User: What surface does the binder cover on this target, the cAMP receptor protein from Gammaproteobacteria?

Model: It lies along a long, largely hydrophobic helix and reaches onto a neighboring short helix and strands bearing aromatic and charged side chains. The structures and all effects on binding come from computational prediction, not measurement.

User: Here is the target: MLPDKLRILQDMPIFGGVNKATLNSILDKAKSVEVIKGGYFFREGDLDNSIYIIEQGEVAVYRYWNGNRYKLRELHEGDCFGEMALMDCKPRSAEVVALVDSSAIQVTAAQLAELYNTDSDQYTLIYMNLGREVCRRLREADSRLFVQDVESGELS

And here is the starting design, an 85-residue minibinder with three helices: MYELLRLLQSLLSKALKRFPKGNKEEVIIFFFFIFNIAFEFVDLVEERAARGGGSDDDEEETAARAARLLERLDRFEERYSPLFQ

Here is the predicted structure of the unmutated complex.
Amino acid sequence: MLPDKLRILQDMPIFGGVNKATLNSILDKAKSVEVIKGGYFFREGDLDNSIYIIEQGEVAVYRYWNGNRYKLRELHEGDCFGEMALMDCKPRSAEVVALVDSSAIQVTAAQLAELYNTDSDQYTLIYMNLGREVCRRLREADSRLFVQDVESGELS
Amino acid sequence: MYELLRLLQSLLSKALKRFPKGNKEEVIIFFFFIFNIAFEFVDLVEERAARGGGSDDDEEETAARAARLLERLDRFEERYSPLFQ
């Protein structure tokens, strides 16, 4: 049971190279949150400063624009969401819905800040891993802009 | 949108190369700002794609949001550019 959760964290990009002592410390303080299909991990506007790491299941991220709801992305086991709250403590800018019965490990910004005080090198490593994930998402955005330009600007 | 994307990619790459050497507090604050803008930008791109372009007003609002993000990033770069020379 504990080895299963530890192994899940070890295989995640955000925790690449993070040692077992640090992962166990996170697990000791973290909570598992379960949400049934169609339910919400959080809604747009919620005041919540946690990141969530999907243990099981599948979720979708939505945002409202002019009264319409748009799906921004789907996320699976090992993916994380809610990471913007770590950065600015603002209300949630999107909502996250379970597409199937799902569970996620909830880690608060306070729990991560505590790690800085006890092992700043491991804290730094987590932020560097997040930076690499952001680089990946920027490359995906580059591709998305190219496809949009082809479909809307020059072929239509 | 491409100008913002290229600047984000450039600054993030520089920060990842320099992070171990810099003052940790300053570098973490730098990452905080870059990640915030980058996540907003990625969401903006995905939102636009999900709309399928939308009305002229929707495209104007998208462009205005991108311009505000770029302006924030330009000011931030001027403040922190010396850290990465």
């Amino acid at each position: 049971m504990l080895p299963d959760k530890l192994r899940i964290l070890q295989d995640m990009p955000i925790f690449g190279g993070v040692n077992k002592a640090t992962l166990n410390s996170i697990l000791d303080k973290a909570k598992s949150v379960e949400v049934i299909k169609g339910g919400y991990f959080f809604r747009e506007g919620d005041l919540d400063n946690s990141i969530y790491i999907i243990e099981q299941g599948e979720v979708a991220v939505y945002r409202y624009w002019n009264g319409n709801r748009y799906k921004l992305r789907e996320l699976h086991e090992g993916d994380c969401f809610g990471e913007m709250a770590l950065m600015d403590c603002k209300p949630r800018s999107a909502e996250v819905v379970a597409l199937v019965d799902s569970s996620a490990i909830q880690v608060t910004a306070a729990q991560l800040a505590e790690l800085y005080n006890t092992d700043s090198d491991q804290y730094t490593l987590i932020y560097m891993n997040l930076g690499r994930e952001v680089c990946r998402r920027l490359r995906e955005a580059d591709s998305r802009l190219f496809v949009q330009d082809v479909e809307s600007g020059e072929l239509s | 949108m491409y100008e913002l994307l290229r600047l984000l990619q450039s600054l993030l790459s520089k920060a990842l190369k320099r992070f171990p050497k810099g003052n940790k507090e300053e570098v973490i604050i730098f990452f905080f700002f870059i990640f915030n803008i980058a996540f907003e930008f990625v969401d903006l791109v995905e939102e636009r794609a999900a709309r399928g372009g939308g009305s002229d007003d929707d495209e104007e609002e998208t462009a205005a949001r991108a311009a505000r993000l770029l302006e924030r990033l330009d000011r931030f770069e001027e403040r922190y550019s010396p850290l990465f020379q």

Each round is compared with the best design so far, the reference. What happens when binder tyrosine 2 goes to glutamate?

Model: The modelled interaction gets weaker. Tyr2 rests against target Leu145 and hydrogen-bonds to Asp149 and the Phe146 backbone. Glutamate keeps no stable contact, plausibly because it lacks the ring and brings negative charge toward an aspartate.

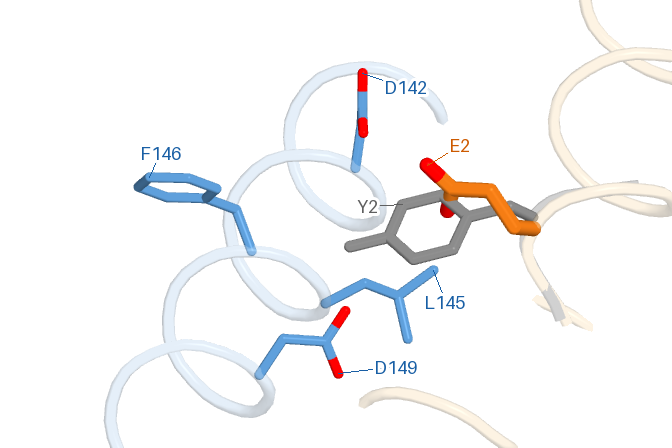
Tyrosine 2 to glutamate near target Leu145, Phe146 and Asp149, with the old side chain gray, the new one orange and target residues blue. The close-ups each come from a single predicted structure, whose polar contacts are dashed; some don't hold up in repeat predictions, and the text doesn't count them.

User: What about phenylalanine 35 to leucine with valine 42 to isoleucine, in the second helix?

Model: This design is more likely to bind, by the model, and becomes the reference. Leu35 keeps target Leu130 and Val134 but gives up Met87 and Gly131. Ile42 adds target Leu138 to its Arg137 contact, and binder Phe31 now meets target Tyr127. The hydrophobic surfaces may fit better, though neither substitution can be credited alone.

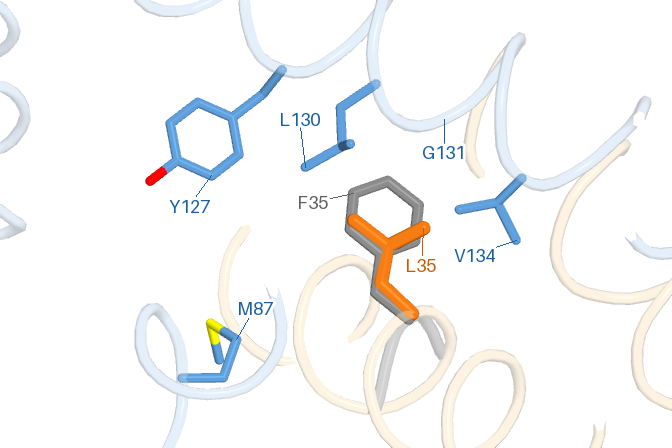
Phenylalanine 35 to leucine, with target Met87, Leu130 and Val134.

User: Leucine 8 to tyrosine with asparagine 23 to tyrosine?

Model: The pair is computed to be strongly unfavorable, and the model cannot place the binder with confidence. In the reference, Leu8 sits against target Leu138, while Asn23, in a loop, only grazes the target. A ring may be too bulky at position 8, but this round cannot separate the two.

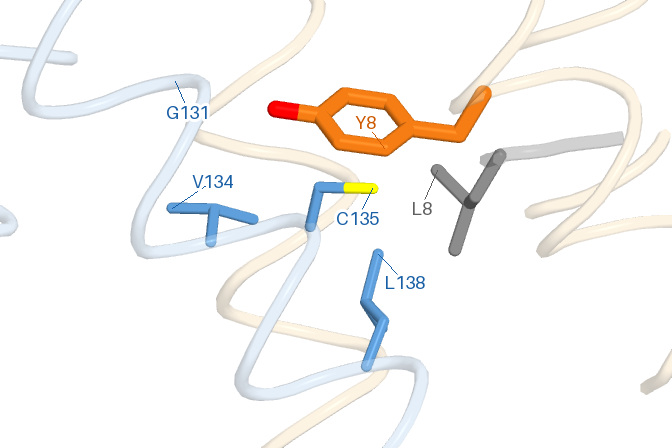
Leucine 8 to tyrosine, with target Val134, Cys135 and Leu138.

User: Phenylalanine 31 to isoleucine with phenylalanine 41 to leucine?

Model: Binding becomes less likely, by the model. Phe31 lies against target Tyr127 and Phe41 against target Leu138, whereas Ile31 hardly reaches its partner and Leu41 loses hold. The shorter side chains probably fail to span the gap, and new contacts along the binder's first helix do not compensate.

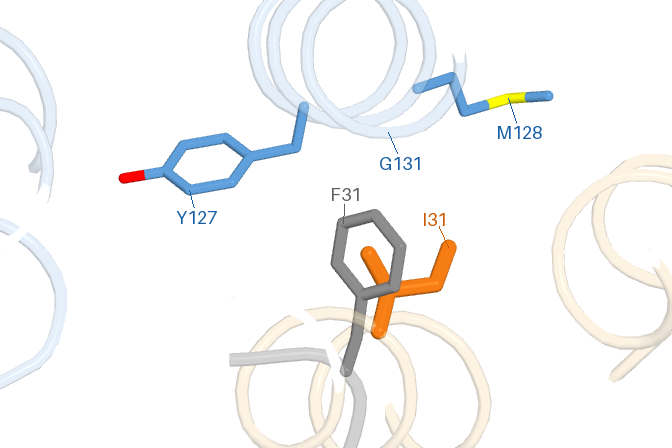
Phenylalanine 31 to isoleucine, with target Tyr127 and Met128.

User: Valine 45 to alanine?

Model: The modelled interaction weakens. Val45 nestles among target Ala141, Arg144 and Leu145, while alanine only brushes Ala141. Removing two methyl groups likely leaves that hollow underfilled.

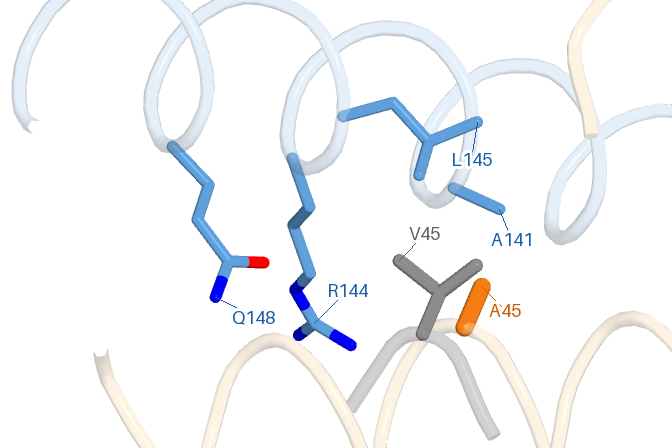
Valine 45 to alanine, with target Ala141, Arg144 and Leu145.

User: Alanine 38 to isoleucine?

Model: The design is much less likely to bind, by the model. Ala38 scarcely meets target Val134 and Leu138. Isoleucine presses on both, but binder Leu8 loses Leu138. This suggests crowding, with the added bulk displacing a neighbor.

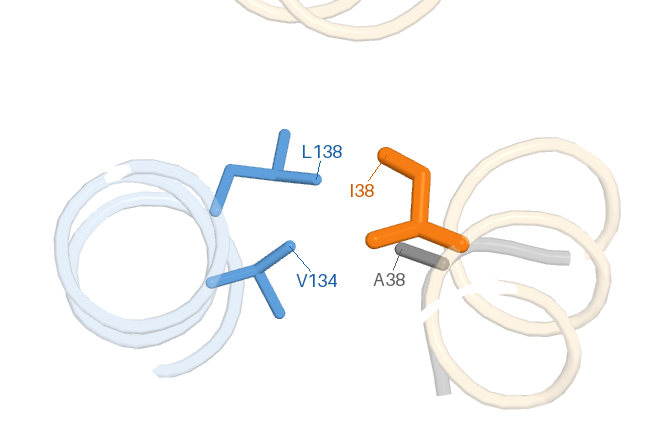
Alanine 38 to isoleucine, with target Val134 and Leu138.

User: Phenylalanine 32 to asparagine with arginine 51 to leucine?

Model: Together they are computed to be unfavorable. Phe32 touches target Met87 and Tyr127, while Asn32 keeps only Met87, adding a hydrogen bond to its backbone. Leu51 lies on target Trp65 and Tyr70 as arginine does, but has no positive charge to attract those rings. Either loss could matter.

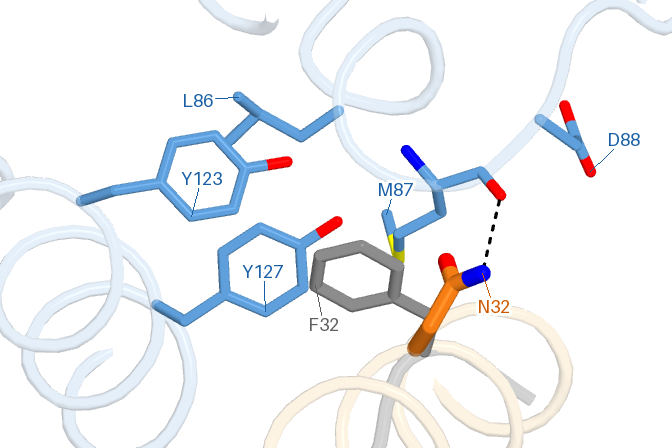
Phenylalanine 32 to asparagine, with target Met87 and Tyr127.

User: Aspartate 43 to glutamine with leucine 44 to methionine?

Model: The modelled interaction is essentially unchanged, so the reference stays. Position 43 trades contact with target Leu72 and a salt bridge to Arg73 for a hydrogen bond to Ser93. Leu44 only skims target Arg63, and methionine finds no lasting partner. That salt bridge seems replaceable.

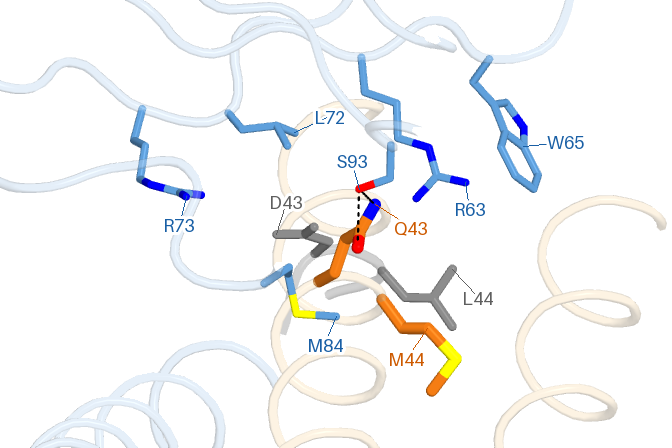
Aspartate 43 to glutamine and leucine 44 to methionine, with target Arg63, Leu72, Arg73 and Ser93.

User: Glutamate 47 to valine?

Model: The modelled interaction gets stronger, and this becomes the reference. Glu47 lies against target Trp65 and Leu72. Valine instead sits against Trp65 and Arg63, and binder Leu44 joins it on the tryptophan. A compact nonpolar group probably suits that ring better than a carboxylate, which is costly to strip of water.

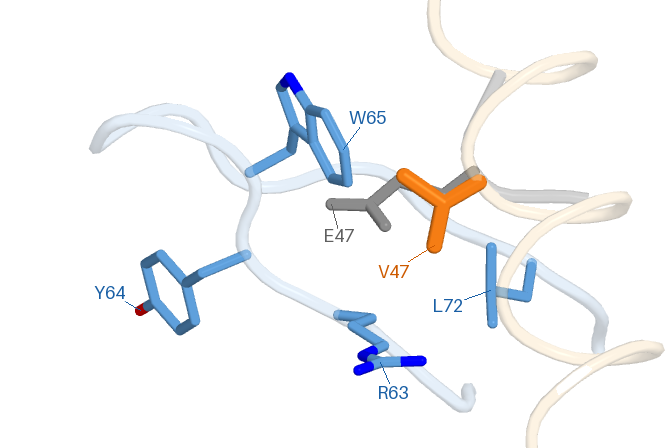
Glutamate 47 to valine, with target Arg63, Trp65 and Leu72.

User: Tyrosine 2 to threonine with glutamate 40 to serine?

Model: By the model, this design is less likely to bind. Thr2 loses tyrosine's hold on target Leu145, Phe146 and Asp149, and Ser40 loses the salt bridge to target Lys90. The result fits the earlier cost of replacing Tyr2, though position 40 may contribute.

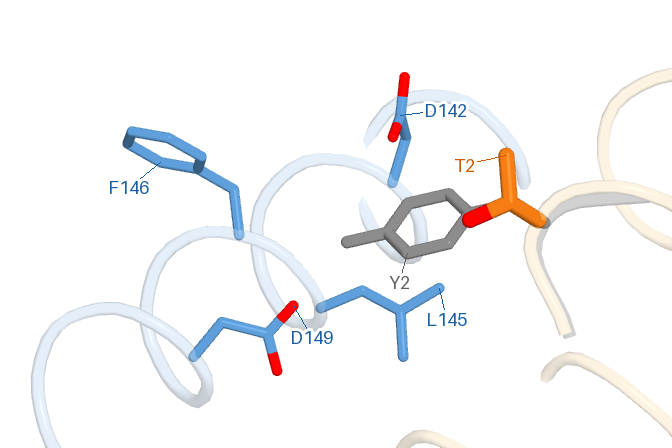
Tyrosine 2 to threonine, with target Leu145, Phe146 and Asp149.

User: Leucine 5 to aspartate with arginine 51 to isoleucine?

Model: The modelled interaction gets far weaker. Leu5 fits against target Leu138 and Asp142, whereas aspartate loses that packing and sets its negative charge beside Asp142. Ile51 still touches target Trp65 and Tyr70. Repulsion at position 5 is the likelier cause, although the other round replacing Arg51 is also computed to be unfavorable.

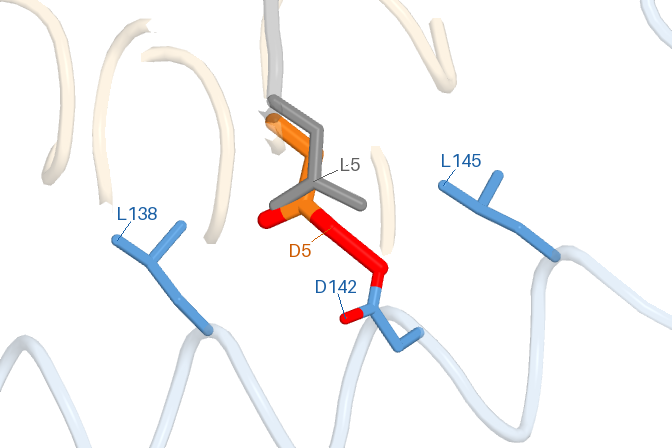
Leucine 5 to aspartate, with target Leu138 and Asp142.

User: Isoleucine 28 to arginine?

Model: The substitution is computed to be about neutral and is not kept. Ile28 touches target Tyr116 and Tyr123. Arginine retains only Tyr116, which binder Lys24 and Glu25 now also contact, perhaps offsetting the loss.

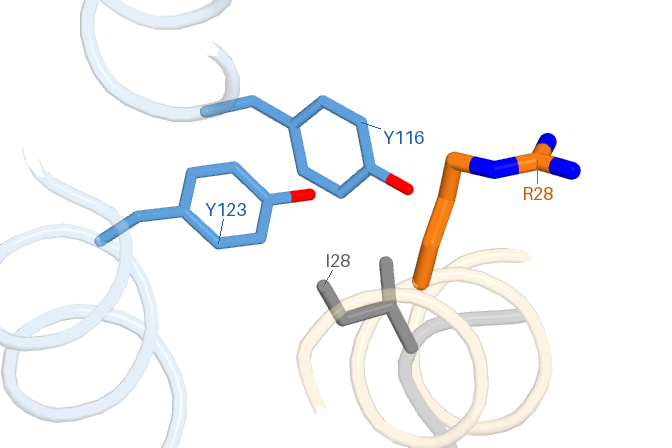
Isoleucine 28 to arginine, with target Tyr116 and Tyr123.

User: Leucine 8 to phenylalanine?

Model: Binding is far less likely, by the model. The ring still touches target Leu138, but binder Gln9 loses that residue, Leu12 loses target Val134, and Val45 loses target Arg144. The extra bulk seems to wedge the surfaces apart, which would also fit the round with tyrosine here.

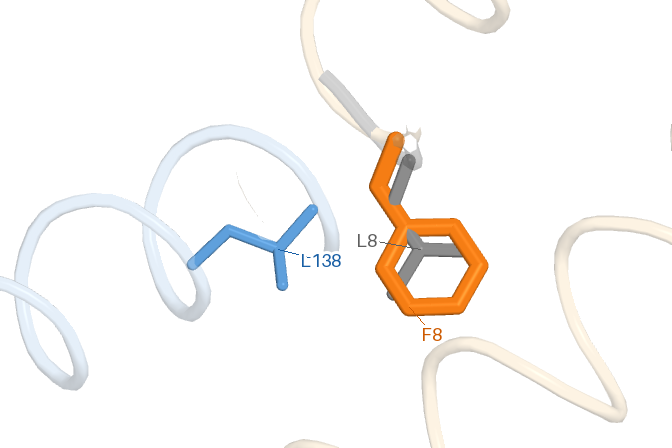
Leucine 8 to phenylalanine, with target Leu138.

User: Phenylalanine 39 to leucine?

Model: The modelled interaction holds about level, and the reference stands. Leucine keeps target Met84 and Val134 while giving up Glu83, Met87 and Leu130, and binder Asp43 regains its salt bridge to target Arg73. A smaller hydrophobic side chain apparently suffices.

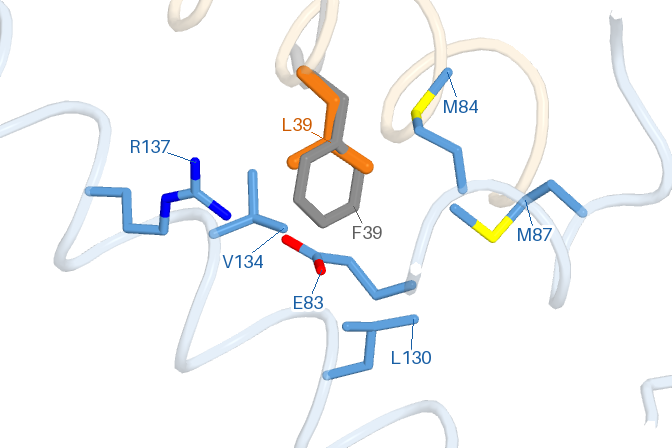
Phenylalanine 39 to leucine, with target Glu83, Met84, Met87, Leu130 and Val134.

User: Phenylalanine 32 to asparagine by itself?

Model: It is computed to make little difference and is not adopted. In this reference, Phe32 touches only target Tyr127. Asparagine keeps that contact, adds a hydrogen bond to it and reaches target Met87. This points to the replacement of Arg51 as the cost in the earlier pairing, though the reference has changed since.

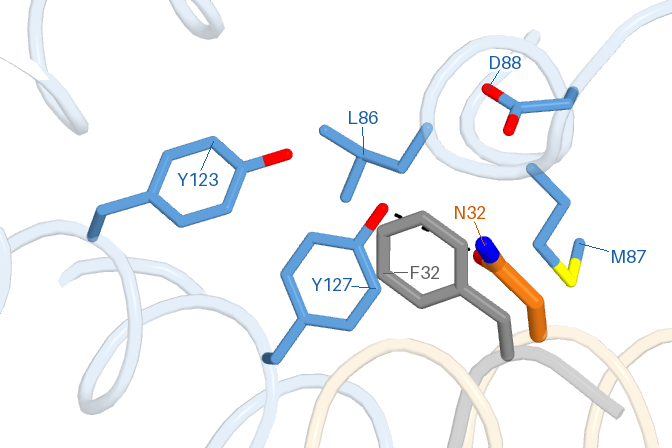
Phenylalanine 32 to asparagine, with target Met87 and Tyr127.

User: Leucine 16 to methionine with aspartate 58 to asparagine?

Model: The design is about as likely to bind, by the model, so neither is carried forward. Met16 covers target Met128, Gly131 and Arg132 just as leucine does. Asn58, in the third helix, packs less against target Trp65 but preserves the hydrogen bonds to it and Asn66. Similar side chains seem to do similar work here.

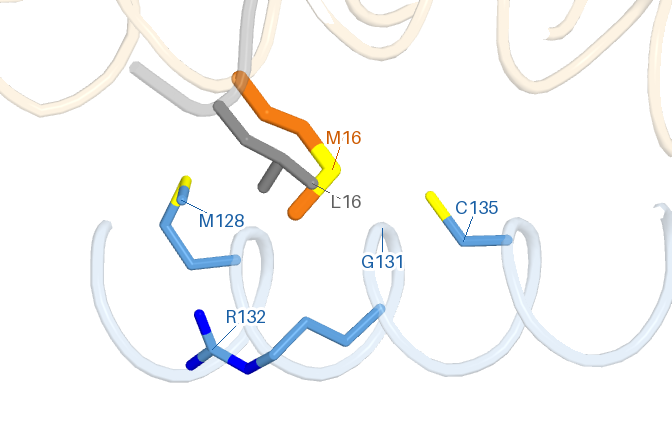
Leucine 16 to methionine, with target Met128, Gly131 and Arg132.

User: Glycine 53 to phenylalanine?

Model: The modelled interaction stays much the same, as does the reference. This loop glycine just grazes target Gln148, while phenylalanine reaches target Ser152 and Glu154. Those polar residues probably offer a ring little hydrophobic surface.

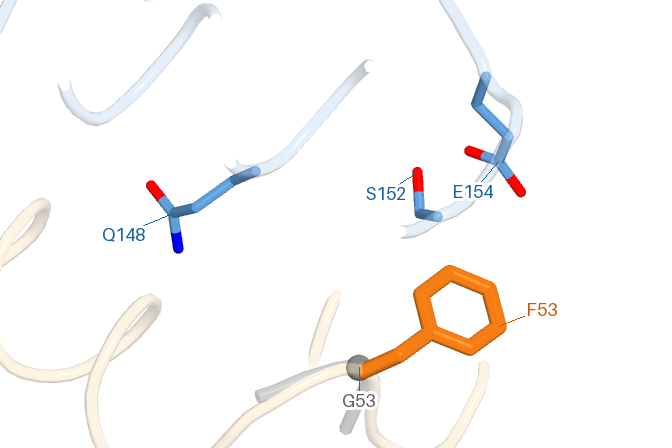
Glycine 53 to phenylalanine, with target Gln148, Ser152 and Glu154.

User: Which design comes out best overall?

Model: The one carrying phenylalanine 35 to leucine, valine 42 to isoleucine and glutamate 47 to valine. It is more likely to bind than the starting design, by the model, and its interface is predicted with confidence.

Its sequence is: MYELLRLLQSLLSKALKRFPKGNKEEVIIFFFFILNIAFEFIDLVEVRAARGGGSDDDEEETAARAARLLERLDRFEERYSPLFQ

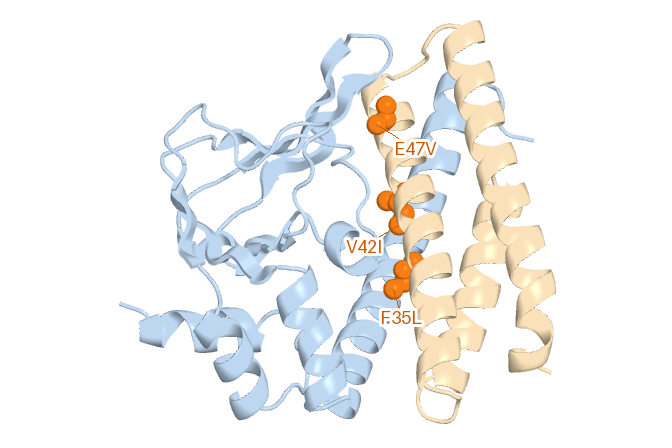
The whole final complex, with the target pale blue, the binder pale orange and side chains that differ from the start as orange spheres.

User: What does this target want from a binder?

Model: The predictions favor closely fitted hydrophobic side chains along the target's long helix, especially around Val134 and Leu138. On the binder, that means leucine at 8, a small residue at 38, valine over alanine at 45, and Leu35 with Ile42 as a pair. Tyr2 is favored for its ring and hydrogen bonds. Leu5 and the phenylalanines at 31 and 41 look worth keeping, though they change only in paired substitutions.

On the target's strands, the predictions favor valine over glutamate at binder position 47, against target Trp65, and tentatively binder Arg51 against target Trp65 and Tyr70. Binder positions 28, 32, 39 and 53 tolerate the substitutions tried, as do the pairs 43 with 44 and 16 with 58.

The things to avoid are rings at binder position 8, bulk at 38, and probably acidic side chains at 2 and 5, near target Asp149 and Asp142.